The starting design was an antibody Fv modelled against a bacterial MmcQ/YjbR family DNA-binding protein, resting mainly on heavy-chain CDR-H2 with support from CDR-H3 and light-chain CDR-L1.

Target: MATRKLSLATIRRTVSALPGVEEGTSYGTPAWRYKGKLLARLHQDGRSVVLKVGNETRDHLLQAGSDTFFITDHYVSYPMVLARVDRLSAVDLKKLLLRAIETTQR

Starting design: VH: QVQLVQSGAEVKKPGSSVKVSCKASGGLLNEGPVSWVRQAPGQGLEWMGWIDPDVEATNYAQKFQGRVIITADESSNTAYMELNSLKSEDTAVYYCAKPNFRGYGRRGGGPGYAFDIWGQGTMVTVSS VL: DIVLTQTPLSLPVSLGDQASISCRSSQSLLSKDGNNLLHWYLQKPGQSPKLLIYKASNRASGVPDRFSGSGSGTDFTLKISRVEAEDLGVYFCSQTLHFSGITFGAGTKLELK

This is the structural model for those sequences.
Amino acid sequence: MATRKLSLATIRRTVSALPGVEEGTSYGTPAWRYKGKLLARLHQDGRSVVLKVGNETRDHLLQAGSDTFFITDHYVSYPMVLARVDRLSAVDLKKLLLRAIETTQR
Amino acid sequence: QVQLVQSGAEVKKPGSSVKVSCKASGGLLNEGPVSWVRQAPGQGLEWMGWIDPDVEATNYAQKFQGRVIITADESSNTAYMELNSLKSEDTAVYYCAKPNFRGYGRRGGGPGYAFDIWGQGTMVTVSS
Amino acid sequence: DIVLTQTPLSLPVSLGDQASISCRSSQSLLSKDGNNLLHWYLQKPGQSPKLLIYKASNRASGVPDRFSGSGSGTDFTLKISRVEAEDLGVYFCSQTLHFSGITFGAGTKLELK
């Protein structure tokens, strides 16, 4: 099945379906928080979503060699990874965010 | 306009600890990281570490790893820097500082974590 | 740690002079995103540092256009086209290439002859 570029509407629908997640803003773009802490945000480039996945998961995703995941200068020291919306499925987005919620609950 | 207001000067004995506060007003503490930078008398600036309260992430300079604890209380919009096992060489002015992500002329690629907002500084004197 | 070397350490001037301050880095400050992560601050006596230039060449908000920054990689320059009395103080360069290892230059004191 071909994956389509995630739209803002699809990202909102996917993230808002997660229990306990609230939408707000961060750096002037849509952001989603769980228990008041940042979970994800839309990047200012309009082409990427920023995901708080933790250092271990981030390093694994970056090492896997996929074009989907990357970091920028801003995020080098953060437990976060960027994902290209034209490469990330809504299923994978939800899966990554559920893992992020589990980590935050600790 | 975000402002950072720090707690007052402190005089400490060697071996004790100090905890300096940094309260944000006119904006949210948790919009971007808060760094701590110190300046010994007659010397340059030295970065100690940062906290990003929104992400719940911290980073410490290697020199201070194990001695510094940087925390934040979002309900009071205040960050803290605690330095333990004080020595005379820890005598310095301690600043909190953060990037300004709300600057209108700066959105073209971000500030690169330059410190645009500084607290007034807190003098900590360590003497026997 | 990335070492930043500023020259000169003291720069005596007359008002109206052009001033030029150098900052040399022990490593390239050019990020993989193409940004030179080198910044300039002015600290006046008894005050906190104030950001002047970020990412080598971008003026911070409210900074007069007589201040300009240039350079790439390891060599950076701050220029003041016409020094005014309010420009006197100590200038620091700083790098944020690796946010867990921020460092500063030793400073350049801009002072009247």

With each chain numbered sequentially, heavy-chain V55 sat among target K52, Y78, P79 and M80, beside a salt bridge from heavy-chain D54 to target R33. Heavy-chain W50, D52 and Y113 gathered around target Y78, while light-chain S31 and D33 met target D73. All structures and binding outcomes here are computational estimates, and none has been measured.

The first candidate combined heavy-chain P53A with light-chain S31N and N35D, and the predicted effect was strongly negative. Heavy-chain P53 had made a backbone hydrogen bond to target K37, and light-chain S31 had hydrogen-bonded to target D73, which light-chain N35 grazed. No reliable pose emerged. Disturbing that serine while adding an acid near D73 may have hurt, but the swaps could not be separated.

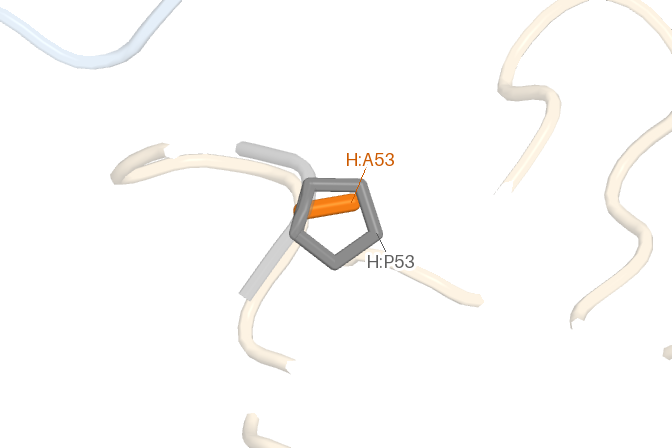
Heavy-chain P53A, with the old side chain gray and the new one orange; target residues, blue in close-ups, are too distant to appear here. Only one of the repeated predictions is pictured each time, with dashes for its possible hydrogen bonds; only those that persist from model to model count as bonds in the text.

Light-chain K32R, tried alone, gave a predicted gain and became the running best. The lysine had only brushed target I71 and D73, whereas arginine lay against I71 and T72. Its broad, flat guanidinium group probably offered this loop more surface while keeping the positive charge.

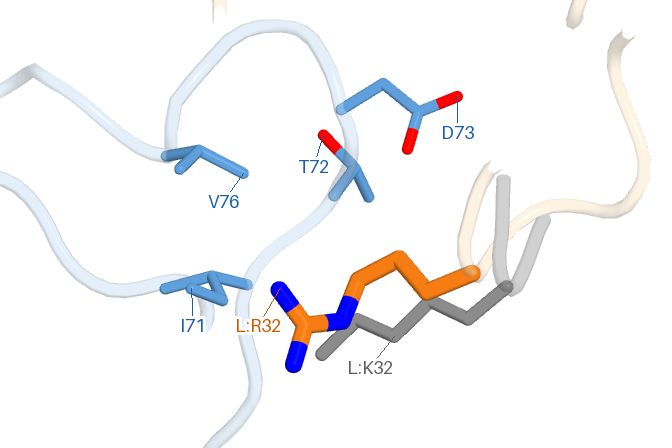
Light-chain K32R beside target I71, T72, D73 and V76.

Heavy-chain F101V and R106S together were predicted to be neutral and were not kept. Within CDR-H3, valine retained the phenylalanine's contact with target Y27 but lost H74, and serine hardly reached target Q44, where arginine had rested. Those contacts seemed dispensable.

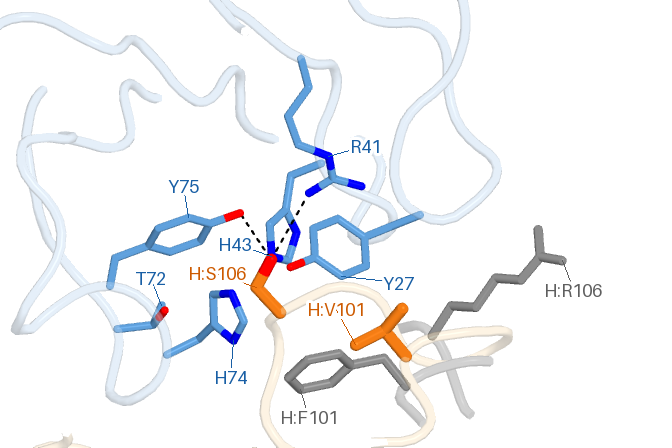
Heavy-chain F101V and R106S near target Y27, R41 and H74, with the old binder laid onto the new pose.

With heavy-chain V55L, predicted affinity was far lower. Valine had nestled against target K52, Y78, P79 and M80 while its backbone hydrogen-bonded to K52. The leucine version could not be placed with confidence, suggesting that this site suited a short, branched side chain and lacked room for an extra carbon.

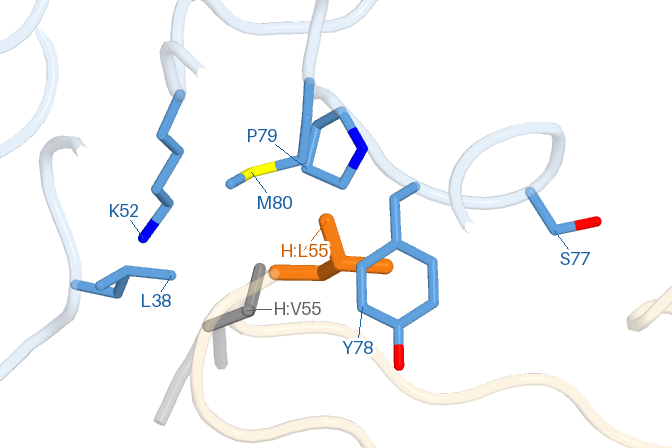
Heavy-chain V55L, overlaid on the earlier pose, among target K52, Y78, P79 and M80.

Next came heavy-chain D54L, E56Q and Y113Q, a large predicted loss. The two acids had formed salt bridges with target R33 and K37, respectively, and the tyrosine had lain against target H74 and Y78, hydrogen-bonding to the H74 backbone. No convincing complex remained, perhaps because two charges and an aromatic ring went at once.

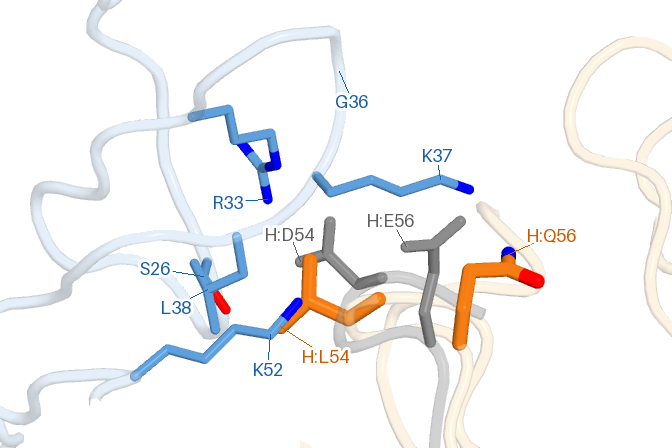
Heavy-chain D54L and E56Q, overlaid on the earlier pose, near target R33, K37 and L38.

Heavy-chain R107E with light-chain D33E and F99E was predicted to be very harmful. On the target, the arginine had contacted Q44, the aspartate had met T72 and D73, and the phenylalanine had skimmed S77. Added negative charge near target D45 and D73 was a plausible cause, though there was no dependable pose to check.

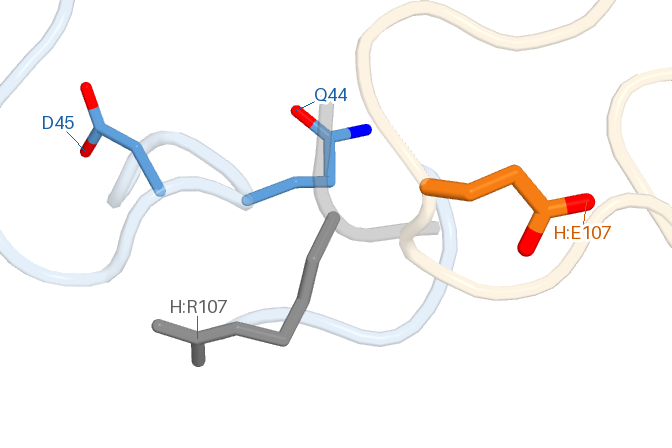
Heavy-chain R107E, overlaid on the earlier pose, near target Q44 and D45.

Combining heavy-chain R106K with light-chain S31T and L37V also lowered predicted affinity sharply. The arginine had touched target Q44, while the serine had hydrogen-bonded to target D73 and the leucine had just reached it. Threonine keeps a hydroxyl, but its methyl group might have upset that bond. The new placement was too uncertain to tell.

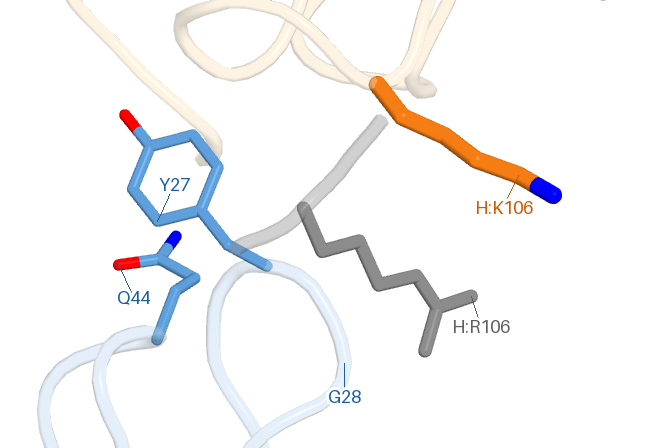
Heavy-chain R106K, overlaid on the earlier pose, with target Y27, G28 and Q44.

For heavy-chain G32L and D54K plus light-chain D33K, the predicted effect was strongly negative, with no settled pose. The glycine's backbone had hydrogen-bonded to target Y27, a close approach that leucine could obstruct. The lysines reversed the charges facing target R33 and D73. The latter reversal looked electrostatically attractive, but any benefit was hidden by the combination.

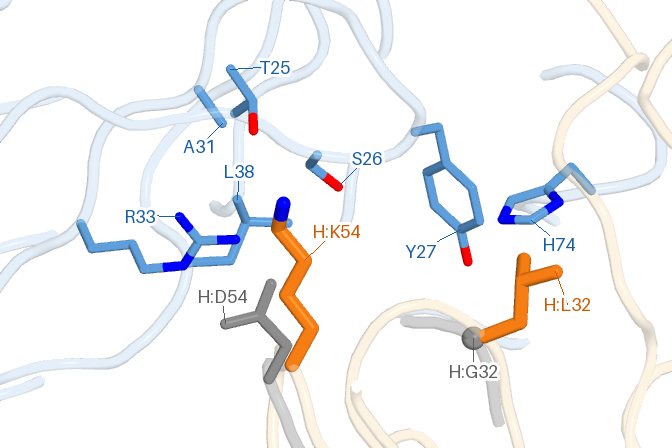
Heavy-chain G32L and D54K, overlaid on the earlier pose, near target Y27, R33 and L38.

On its own, heavy-chain D54R was predicted to be harmless, though it did not displace the running best. Aspartate had paired with target R33 and shared a backbone hydrogen bond with target L38. The antibody now sat differently, with arginine against target R41, Q44 and H74, hydrogen-bonding to Q44 despite the like charge of R41. The tie therefore said little about whether arginine fitted the original site.

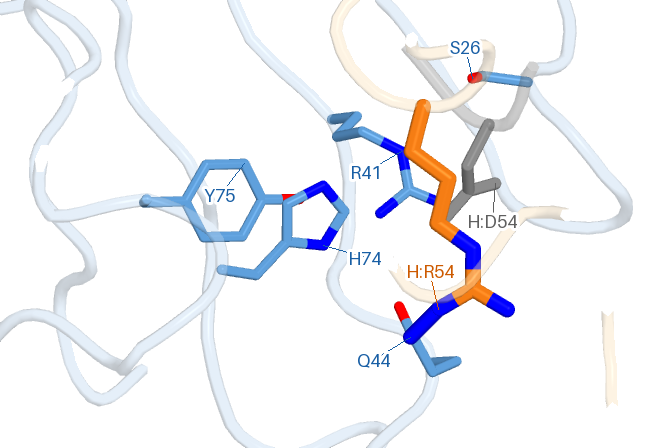
Heavy-chain D54R near target R41, Q44 and H74, with the old binder laid onto the new pose.

A large predicted loss followed heavy-chain P33T and R102H. The proline had only grazed target Y78, and the arginine target Y27 and G28, so contacts did not explain the lack of a credible pose. Altered loop shape was one possibility.

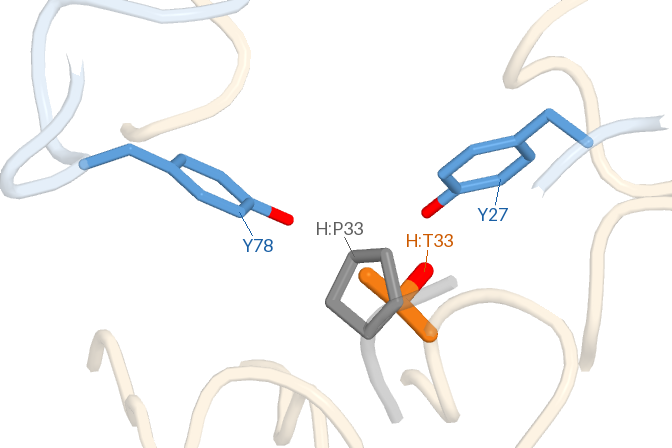
Heavy-chain P33T with target Y27 and Y78.

Heavy-chain P53L with light-chain R32L was predicted to be strongly deleterious and gave no trustworthy placement. It removed the arginine that had helped against target I71 and T72, and added bulk where the heavy-chain backbone bonded to target K37. Either could have mattered.

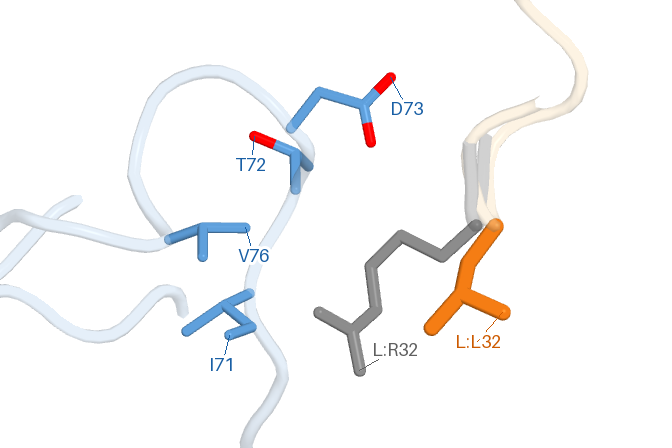
Light-chain R32L, overlaid on the earlier pose, beside target I71, T72 and D73.

Predicted affinity was again far lower for heavy-chain R107A with light-chain R32K and L37A. Restoring lysine undid the earlier gain at target I71 and T72, while the alanines shortened side chains that had reached target Q44 and, marginally, D73. These losses may have added up, but no clear pose was available to show it.

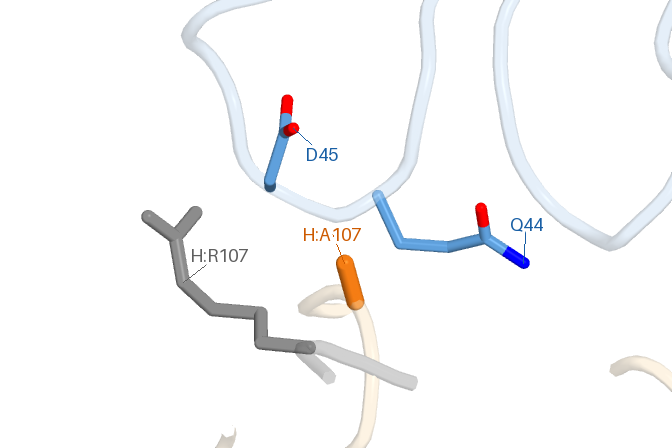
Heavy-chain R107A near target Q44 and D45.

Heavy-chain A57V with light-chain D33E was predicted to be beneficial, and both joined the running best. Valine stayed against target P79, plausibly covering more of its nonpolar ring. Glutamate kept the aspartate's contacts with target T72 and D73, including the hydrogen bond to the D73 backbone and the nearby like charge. Heavy-chain E56 lost its salt bridge to target K37. Neither swap could be credited alone, but D33E now looked a less likely culprit in its earlier combination.

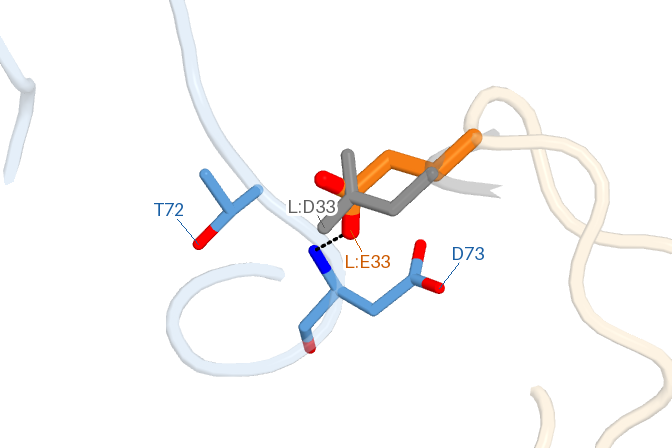
Light-chain D33E against target T72 and D73.

Pairing heavy-chain E56D with light-chain S31F brought a large predicted loss. The shorter acid still touched target K37. Phenylalanine spread over target I71, T72, D73 and V76 but gave up the serine's hydrogen bond, and light-chain E33 lost both its contact with target T72 and its bond to the D73 backbone. Extra surface apparently did not replace those polar contacts.

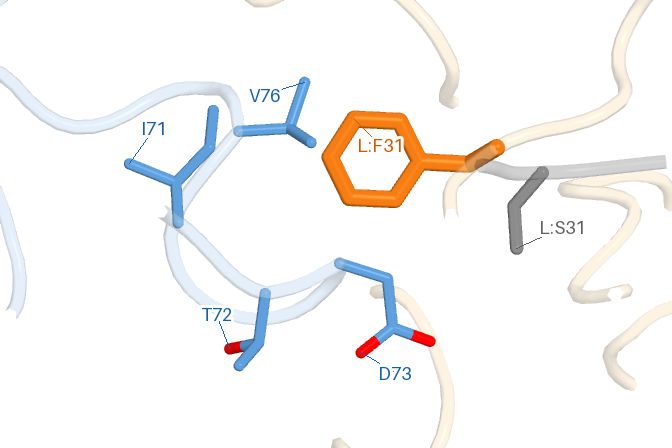
Light-chain S31F against target I71, T72, D73 and V76.

For heavy-chain N30R and P53A with light-chain F99L, the predicted effect was positive, and all three were kept. Alanine preserved the backbone hydrogen bond to target K37, and leucine preserved both the packing and the backbone bond at target S77. Where asparagine had made no steady contact, arginine approached the like-charged target R33, hardly an obvious advantage. Neighbouring heavy-chain E31 gained contact with target Y27, which may have contributed. Tolerance of P53A here pointed toward the light-chain swaps as the first candidate's problem.

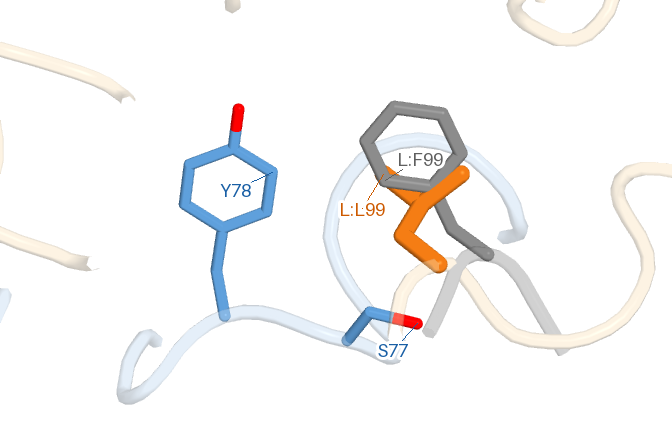
Light-chain F99L beside target S77 and Y78.

That candidate was the best overall, carrying heavy-chain N30R, P53A and A57V and light-chain K32R, D33E and F99L. Its predicted affinity was far higher than the starting design's, with moderate confidence in the modelled interface.

Final design: VH: QVQLVQSGAEVKKPGSSVKVSCKASGGLLREGPVSWVRQAPGQGLEWMGWIDADVEVTNYAQKFQGRVIITADESSNTAYMELNSLKSEDTAVYYCAKPNFRGYGRRGGGPGYAFDIWGQGTMVTVSS VL: DIVLTQTPLSLPVSLGDQASISCRSSQSLLSREGNNLLHWYLQKPGQSPKLLIYKASNRASGVPDRFSGSGSGTDFTLKISRVEAEDLGVYFCSQTLHLSGITFGAGTKLELK

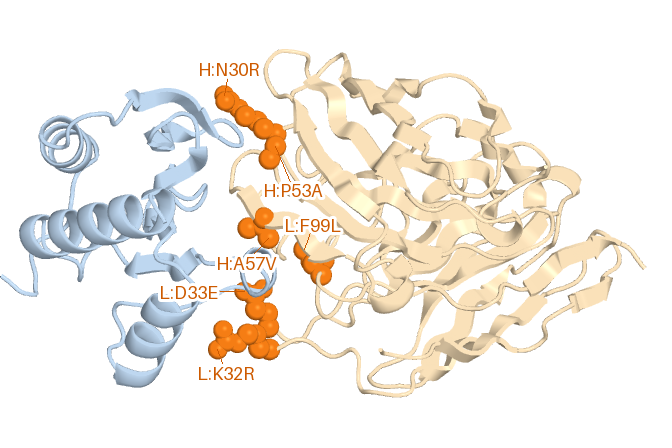
The final complex, with the target pale blue, the binder pale orange and side chains that differ from the start as orange spheres.

For this target, the predictions favored a closely fitted heavy-chain CDR-H2: valine rather than leucine at 55, a small nonpolar residue at 57 against target P79, and proline or alanine at 53. Heavy-chain D54 supplied the salt bridge to target R33 in the retained pose. Heavy-chain W50, D52 and Y113 stayed around target Y78, and heavy-chain G32 beside target Y27, although none of these four was tested alone.

On the light chain, they favored arginine at 32 against target I71, accepted either acid at 33, and appeared to prefer a small hydrogen-bonding serine at 31 facing target D73. Every candidate replacing that serine or heavy-chain R107 fared much worse, always alongside other swaps. The predictions argued most directly against added bulk at heavy-chain 55, and more tentatively against stripping the CDR-H2 acids together or trading the hydrogen bonds at target D73 for hydrophobic surface.